# Refining a minibinder against an rpiR-type helix-turn-helix domain

The target was an HTH rpiR-type domain-containing protein from Rhodobacterales; helix-turn-helix domains are best known for binding DNA. The binder was a 90-residue minibinder. Nobody measured binding here: the structures and the effects described are all the output of a structure prediction model.

Target sequence: MPPDPRTDAPVSLLRRLHEAYAILPGRERLVADTILNAPAEMAVWSASELAGLAGTSNATVSRLVQRLGYRSFEDARQDARRLRETGSPLFMKGSAPMAASHGEVLRAEAGIIEATLAQLDAEVMQQAARALAEARQVRLLGFRNSRFLADYLTAQLAQLRADVAPLALEGQTLAEGIAGIGQGDVVVLIGLRRRPARFGQLVRLLAERGAKLLLVADKGLREAPAYATWTLTCAVETDLPLDSYVGVMTVLRLLASDTAEALGDAALHHLNEVETLRDTLSELEQAR

Starting binder: GYSVDVEVYNEDGEELEVNAEDFKNMESDSYEETLYDAIDLALKQNGLSGDLEVDLDEDGKAKVKVRDDVDPDDIREYYFDITATEIDDN

Computed backbone of the complex, before any changes:
Amino acid sequence: MPPDPRTDAPVSLLRRLHEAYAILPGRERLVADTILNAPAEMAVWSASELAGLAGTSNATVSRLVQRLGYRSFEDARQDARRLRETGSPLFMKGSAPMAASHGEVLRAEAGIIEATLAQLDAEVMQQAARALAEARQVRLLGFRNSRFLADYLTAQLAQLRADVAPLALEGQTLAEGIAGIGQGDVVVLIGLRRRPARFGQLVRLLAERGAKLLLVADKGLREAPAYATWTLTCAVETDLPLDSYVGVMTVLRLLASDTAEALGDAALHHLNEVETLRDTLSELEQAR
Amino acid sequence: GYSVDVEVYNEDGEELEVNAEDFKNMESDSYEETLYDAIDLALKQNGLSGDLEVDLDEDGKAKVKVRDDVDPDDIREYYFDITATEIDDN
């Protein structure tokens, strides 16, 4: 059975359509237009429904998707479903309104917190917090919309202990940050959906350096948890546009609280040191 | 246009009936489109529709898998022998 070498991330259905559009024959273009006008529906249409909406035949649908490099419409639909499950806004359900009342948004946010806390493993939280307290250094990384979440936890932990910083420092590449990671260290990775294509490779690379890895993720993550020391799974999906991060933020806040408890008097001492230095620096610059 | 002669067989080798009159003057933009249209029409005449996976060769022979619109595990195969001849404008 010959290997199917997977190179870079597969070219998405929509990109294939855009790249091919100018050369499509007329009836195939009708099908392409139907897909491009309602990409989210591609995940739920049958081939016959698409043909009907486009005003053409099932054979035309087959010809288009094969021209795009799929074996069948089902293969193309699975690509669209994969994109919807990764949180692409183009593949949101067609019935979800862009506008929602404040009450609807608040109920969705409360539901996200409840779902996240219901699946939170107290033993994993305790172990992760103890590791954060005992680590030689703590380094944190988040991607895209997870960057702010990683920065939040970095700021919280830095008040409790020394040697807390982003994995990729300002002015450095990620490779320079990874080179400094070794045994005794803890790396926190926040990898919510719409993750970089090589996220799993990164997790594996860090694990090979001997660090303990705390992964904060949504439930769609498959491979990376096998290489992480701990995984905290958070709910992010609502029936509304845009993912919600209030559940993740709650978990990060709890993790910081548990780390403070694990540090005990050392956390209080460090907090006092930070406050004293903050006051001194303000006094030196503002006491004039 | 094209005049098309279609033979279609199921997995057991049984020939499915087609209405030859419907294939005598097919309007399509190209030879390849005509072959696909003939496949679709022959299947439709036998109450068959769905996701079509067409494996068509240069000689007009095709293996066509028809995946049901509702049950994705219901896949049936059909074998086509298609001859399409361009009709001169009279």

In the starting model, the binder lay against target helices and the loops beside them, using mainly its helix 2 and strand 2. On helix 2, binder E33 formed salt bridges with target R27 and R63, D37 paired with R27, and Y36 rested on A59 and R63. On strand 2, L52 sat against target N58 and A59, while D51 hydrogen-bonded to the backbone of F73 and E74. From a loop, D69 reached S46 and S48.

Each variant below was built from the running best, which was replaced only when a variant came out ahead.

## The middle of helix 2 and the loop into strand 2

The first variant, Y36Q + S49M, was predicted to be strongly deleterious, so the starting design remained the running best. Binder Y36 had covered target A59 and R63 and hydrogen-bonded to Q66; S49, in the loop, had only light contact with S48 and N58. The model could not place the altered binder reliably. Losing the aromatic ring may have mattered, but the pair cannot be separated.

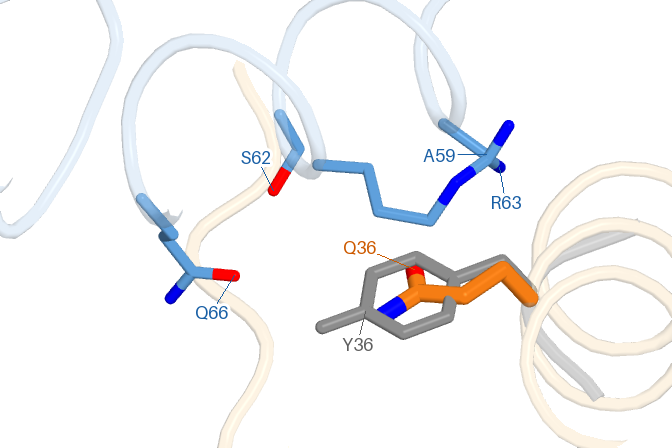
Y36Q laid onto the earlier design's pose, with the old side chain in gray, the new one in orange and target residues A59, S62, R63 and Q66 in blue. Each close-up shows one of several predicted models, with close polar atoms joined by dashes; the discussion ignores those that don't recur across predictions.

Next came L52T, a change on strand 2, and predicted affinity was far lower. The running best kept L52, which lay against target N58 and A59 while its backbone hydrogen-bonded to S62. No trustworthy pose emerged with threonine. Its smaller, more polar side chain probably filled this partly greasy spot less well.

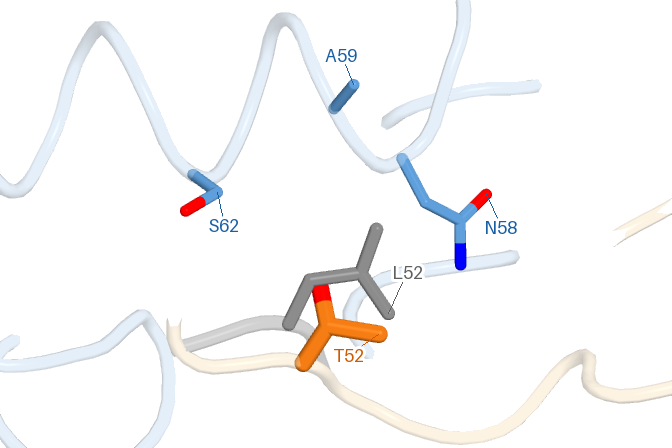
L52T laid onto the earlier design's pose, with target residues N58, A59 and S62.

With G50L, in the loop just before strand 2, the variant fell far behind in the prediction and was set aside. G50 had no side chain to offer, but its backbone hydrogen-bonded to target N58. The model lost confidence in the complex once leucine was there, perhaps because the added bulk crowded a tight place.

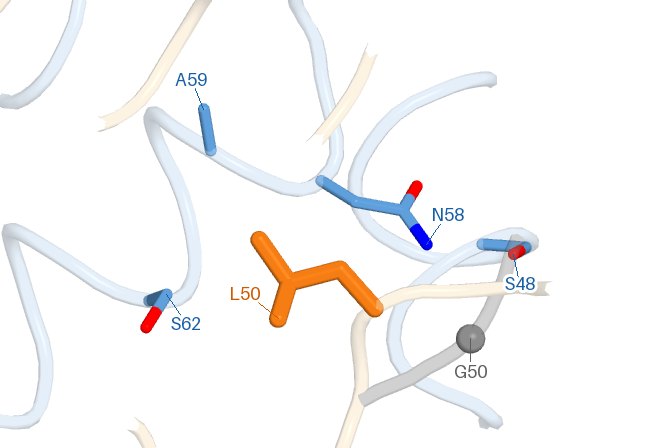
G50L, with target residues S48, N58, A59 and S62.

## Helix 2 against strand 2

Y36W came out ahead in the prediction and became the running best. The tyrosine's hydrogen bond to target Q66 was gone, but the tryptophan lay across A59, S62, R63 and Q66, a wider footprint than before. Its larger aromatic surface probably outweighed the lost hydrogen bond, and also L52's lost contact with N58.

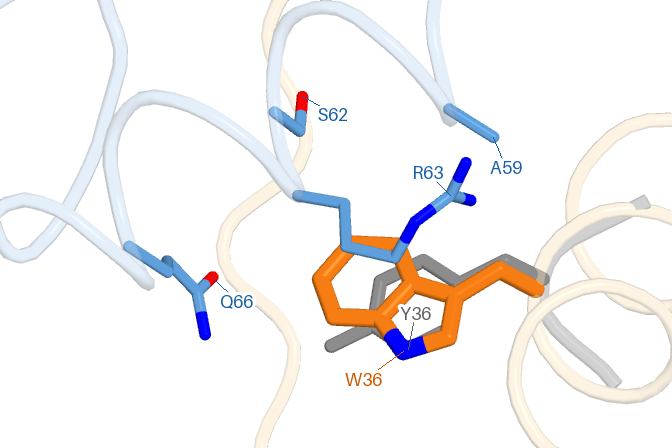
Y36W, with target residues A59, S62, R63 and Q66.

On strand 2, E53L was predicted to be deleterious, and W36 stayed in a running best that still had E53. The glutamate had rested on target R71; leucine touched S72 instead, and L52 regained its contact with N58. Giving up a negative charge near a positive arginine is one possible reason, though a tentative one.

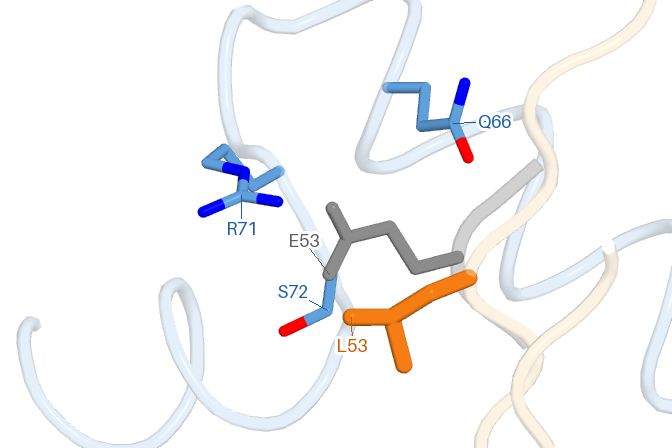
E53L, with target residues Q66, R71 and S72.

## Acidic side chains around the rim

E32D + D40M + D69S was predicted to be much worse than the running best, which was left unchanged. Binder E32 had only brushed target R63. D40 had rested on A59 and hydrogen-bonded to its backbone, and D69 had touched S46 and hydrogen-bonded to S48. No dependable pose was produced. Methionine cannot replace the acid's hydrogen bonding, but three changes at once leave the cause open.

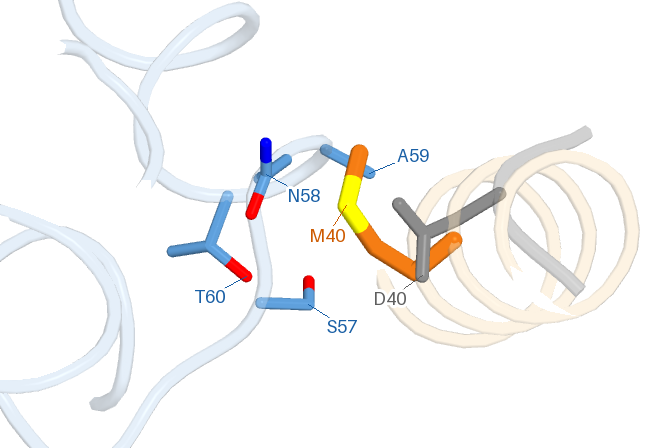
D40M laid onto the earlier design's pose, with target residues S57, N58, A59 and T60.

R67K, on strand 3, was predicted to be neutral, and the running best kept its arginine. R67 had lain against target E74, whereas K67 held no lasting contact with the target. Both side chains are positively charged, and the small effect suggests that this contact contributed little.

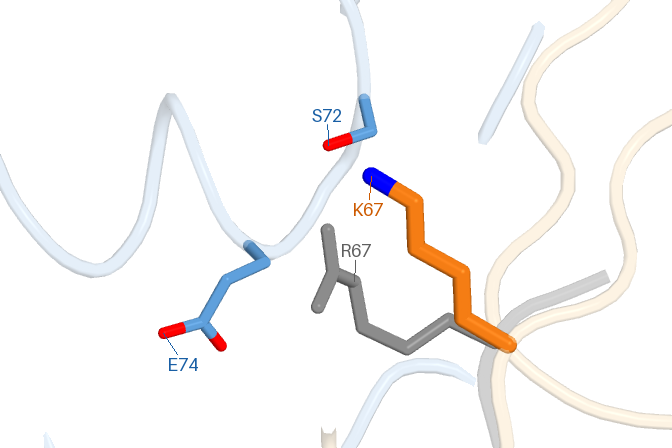
R67K, with target residues S72 and E74.

The pair D37E + E53I was predicted to be beneficial, and both changes were carried forward. Binder D37 had formed a salt bridge with target R27; the longer E37 hydrogen-bonded to S57 and T60. I53 left R71 for S72, much as L53 had, so losing R71 did not by itself doom a variant. Nearby, D40 gained contact with S57 and a hydrogen bond to the backbone of N58, and the backbone of E27 hydrogen-bonded to R27. The gain belongs to the pair.

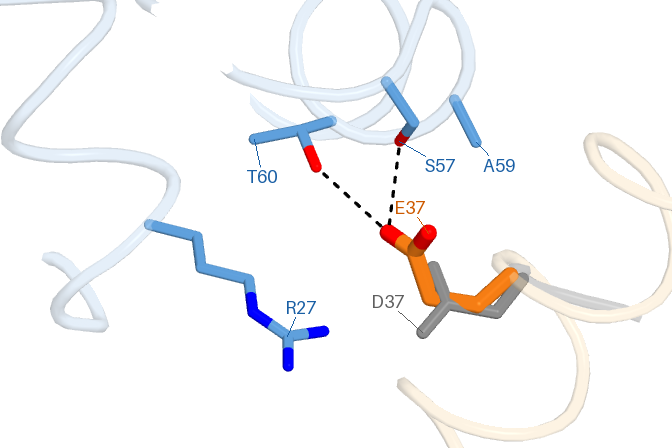
D37E, with target residues R27, S57, A59 and T60.

K44S, toward the end of helix 2, came out behind, so K44 was retained. The lysine had made only slight contact with target S57 and N58, and the serine made none that lasted. D40 also lost its contact with S57 and its hydrogen bond to the backbone of N58. The shorter side chain probably could not reach the target.

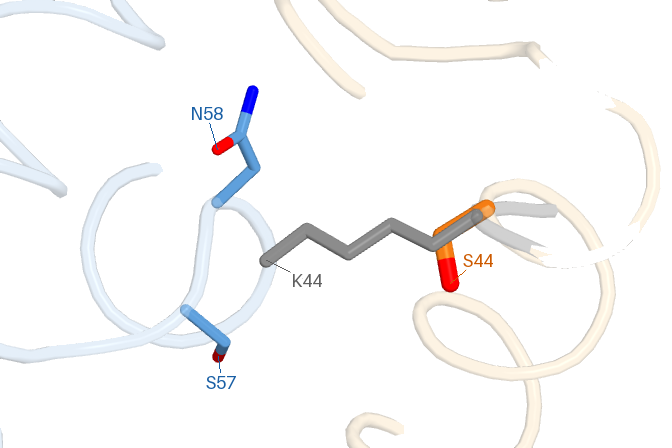
K44S, with target residues S57 and N58.

## The tryptophan, strand 2 and the far loop

For W36L + D69S, predicted affinity was far lower, and neither change was kept. W36 had covered target A59, S62 and R63, while D69 had touched S46 and hydrogen-bonded to S48, including its backbone. The model gave no firm arrangement for the variant. Leucine is greasy but lacks an aromatic ring, which may have counted against it; the share due to D69S is unknown.

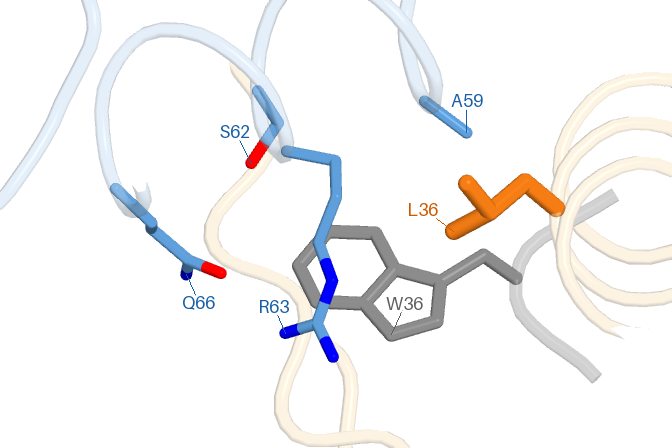
W36L, with target residues A59, S62, R63 and Q66.

L52F + R67K + D69N was also predicted to be strongly deleterious, leaving the running best in place. F52 kept every listed contact of L52, with target N58, A59 and S62, and K67 only grazed S72 and E74. N69, however, lost the contact with S46 and the hydrogen bonds to S48, and D40 again lost its contacts with S57 and N58. Losing the negative charge at 69 may have contributed, but the variant does not isolate it.

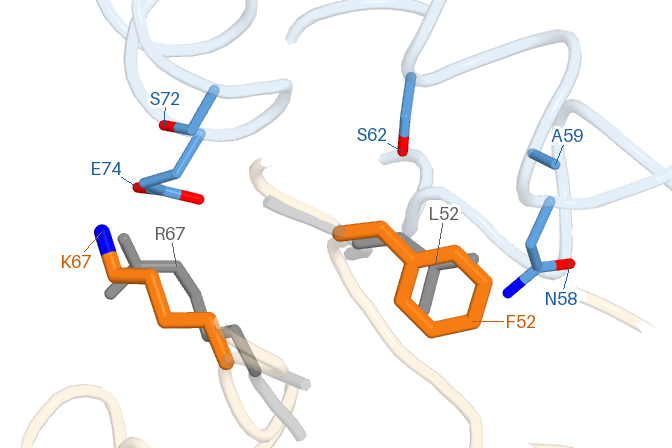
L52F and R67K, with target residues N58, A59, S62, S72 and E74.

W36N, tested alone, fell far behind in the prediction, and the tryptophan stayed. The model found no convincing pose in which asparagine took over the contacts with target A59, S62 and R63. A small polar side chain offers neither the size nor the aromatic surface of tryptophan, a likely reason for the drop.

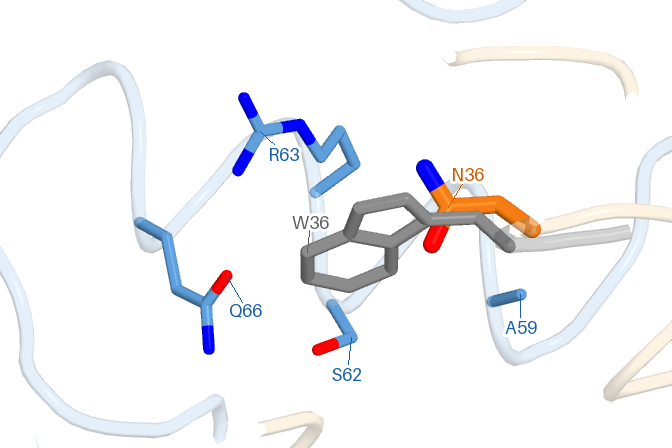
W36N, with target residues A59, S62, R63 and Q66.

## The outer edges of the interface

S28E + R67Y was predicted to be far worse than the running best, and both changes were dropped. Yet binder E28 formed a new salt bridge with target R27, and E33 and E37 both paired with R63. Against that, E33 lost its salt bridge with R27, E27 its backbone hydrogen bond to R27, D40 its contact with S57, and Y67 had no lasting contact. These contacts do not clearly explain so large a drop.

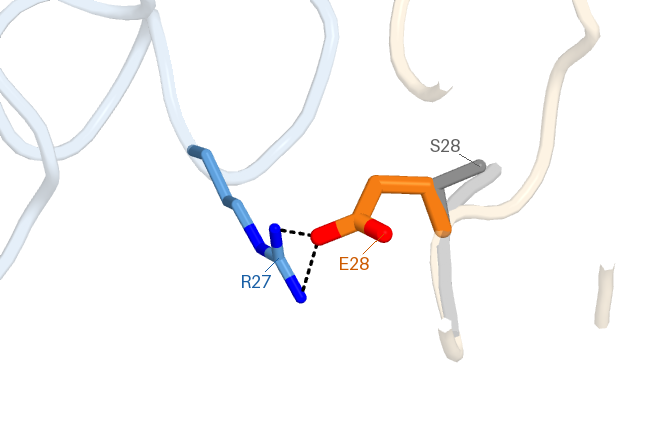
S28E, with target residue R27.

E32D + V54I + P72L was predicted to be beneficial, and all three changes entered the running best. D32 formed a salt bridge with target R63, which E32 had only brushed. I54 lightly touched A59 and Q66, L72 grazed E74 and R77, and S49 gained a hydrogen bond to N58. The new charge pairing is a plausible contributor, but the three changes were never tested apart.

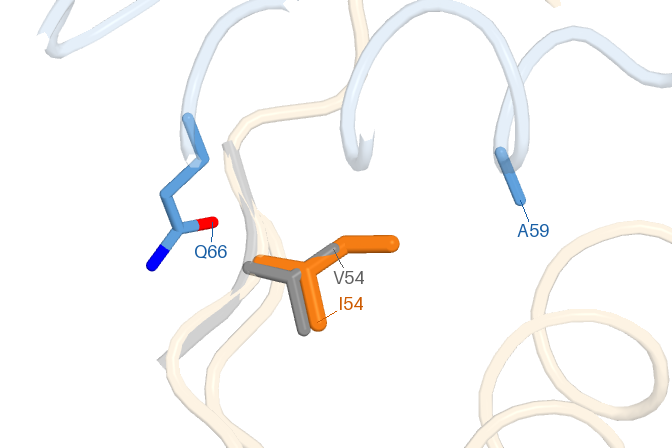
V54I, with target residues A59 and Q66.

That last variant was the overall best, predicted to be far better than the starting design. It carried E32D, Y36W, D37E, E53I, V54I and P72L.

Final binder: GYSVDVEVYNEDGEELEVNAEDFKNMESDSYDETLWEAIDLALKQNGLSGDLIIDLDEDGKAKVKVRDDVDLDDIREYYFDITATEIDDN

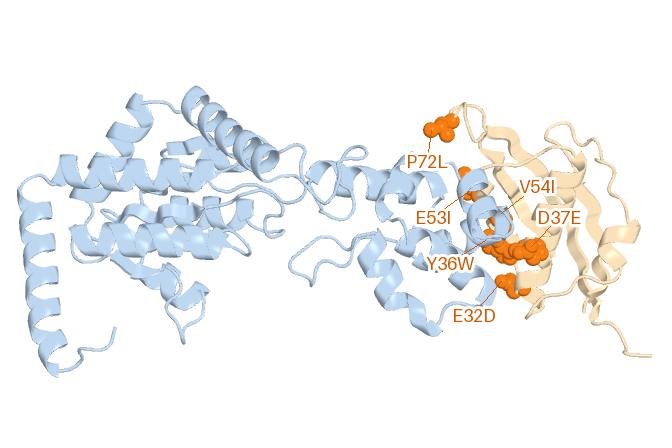
The whole final complex, with the target in pale blue, the binder in pale orange and the side chains that differ from the start as orange spheres.

## What this target wants from a binder

The predictions favored a large aromatic side chain at binder position 36, over target A59, S62, R63 and Q66. Tryptophan beat tyrosine, and asparagine alone was far worse; glutamine and leucine also failed, though alongside other changes.

They favored leucine at 52, against N58 and A59, over threonine. Phenylalanine kept the contacts but was tried only in a losing trio. At 50, glycine was favored over leucine, so bulk there is best avoided.

Around this core, acids on helix 2 suited the target's basic R27 and R63, and K44 was worth keeping near S57 and N58. Extra salt bridges were no guarantee, as the variant with S28E showed. D69 looks worth keeping for S46 and S48, but its replacements were never tested alone.

Position 67 tolerated lysine in place of arginine. At 53 the picture is unsettled: leucine alone did worse, while isoleucine did well only in company with D37E.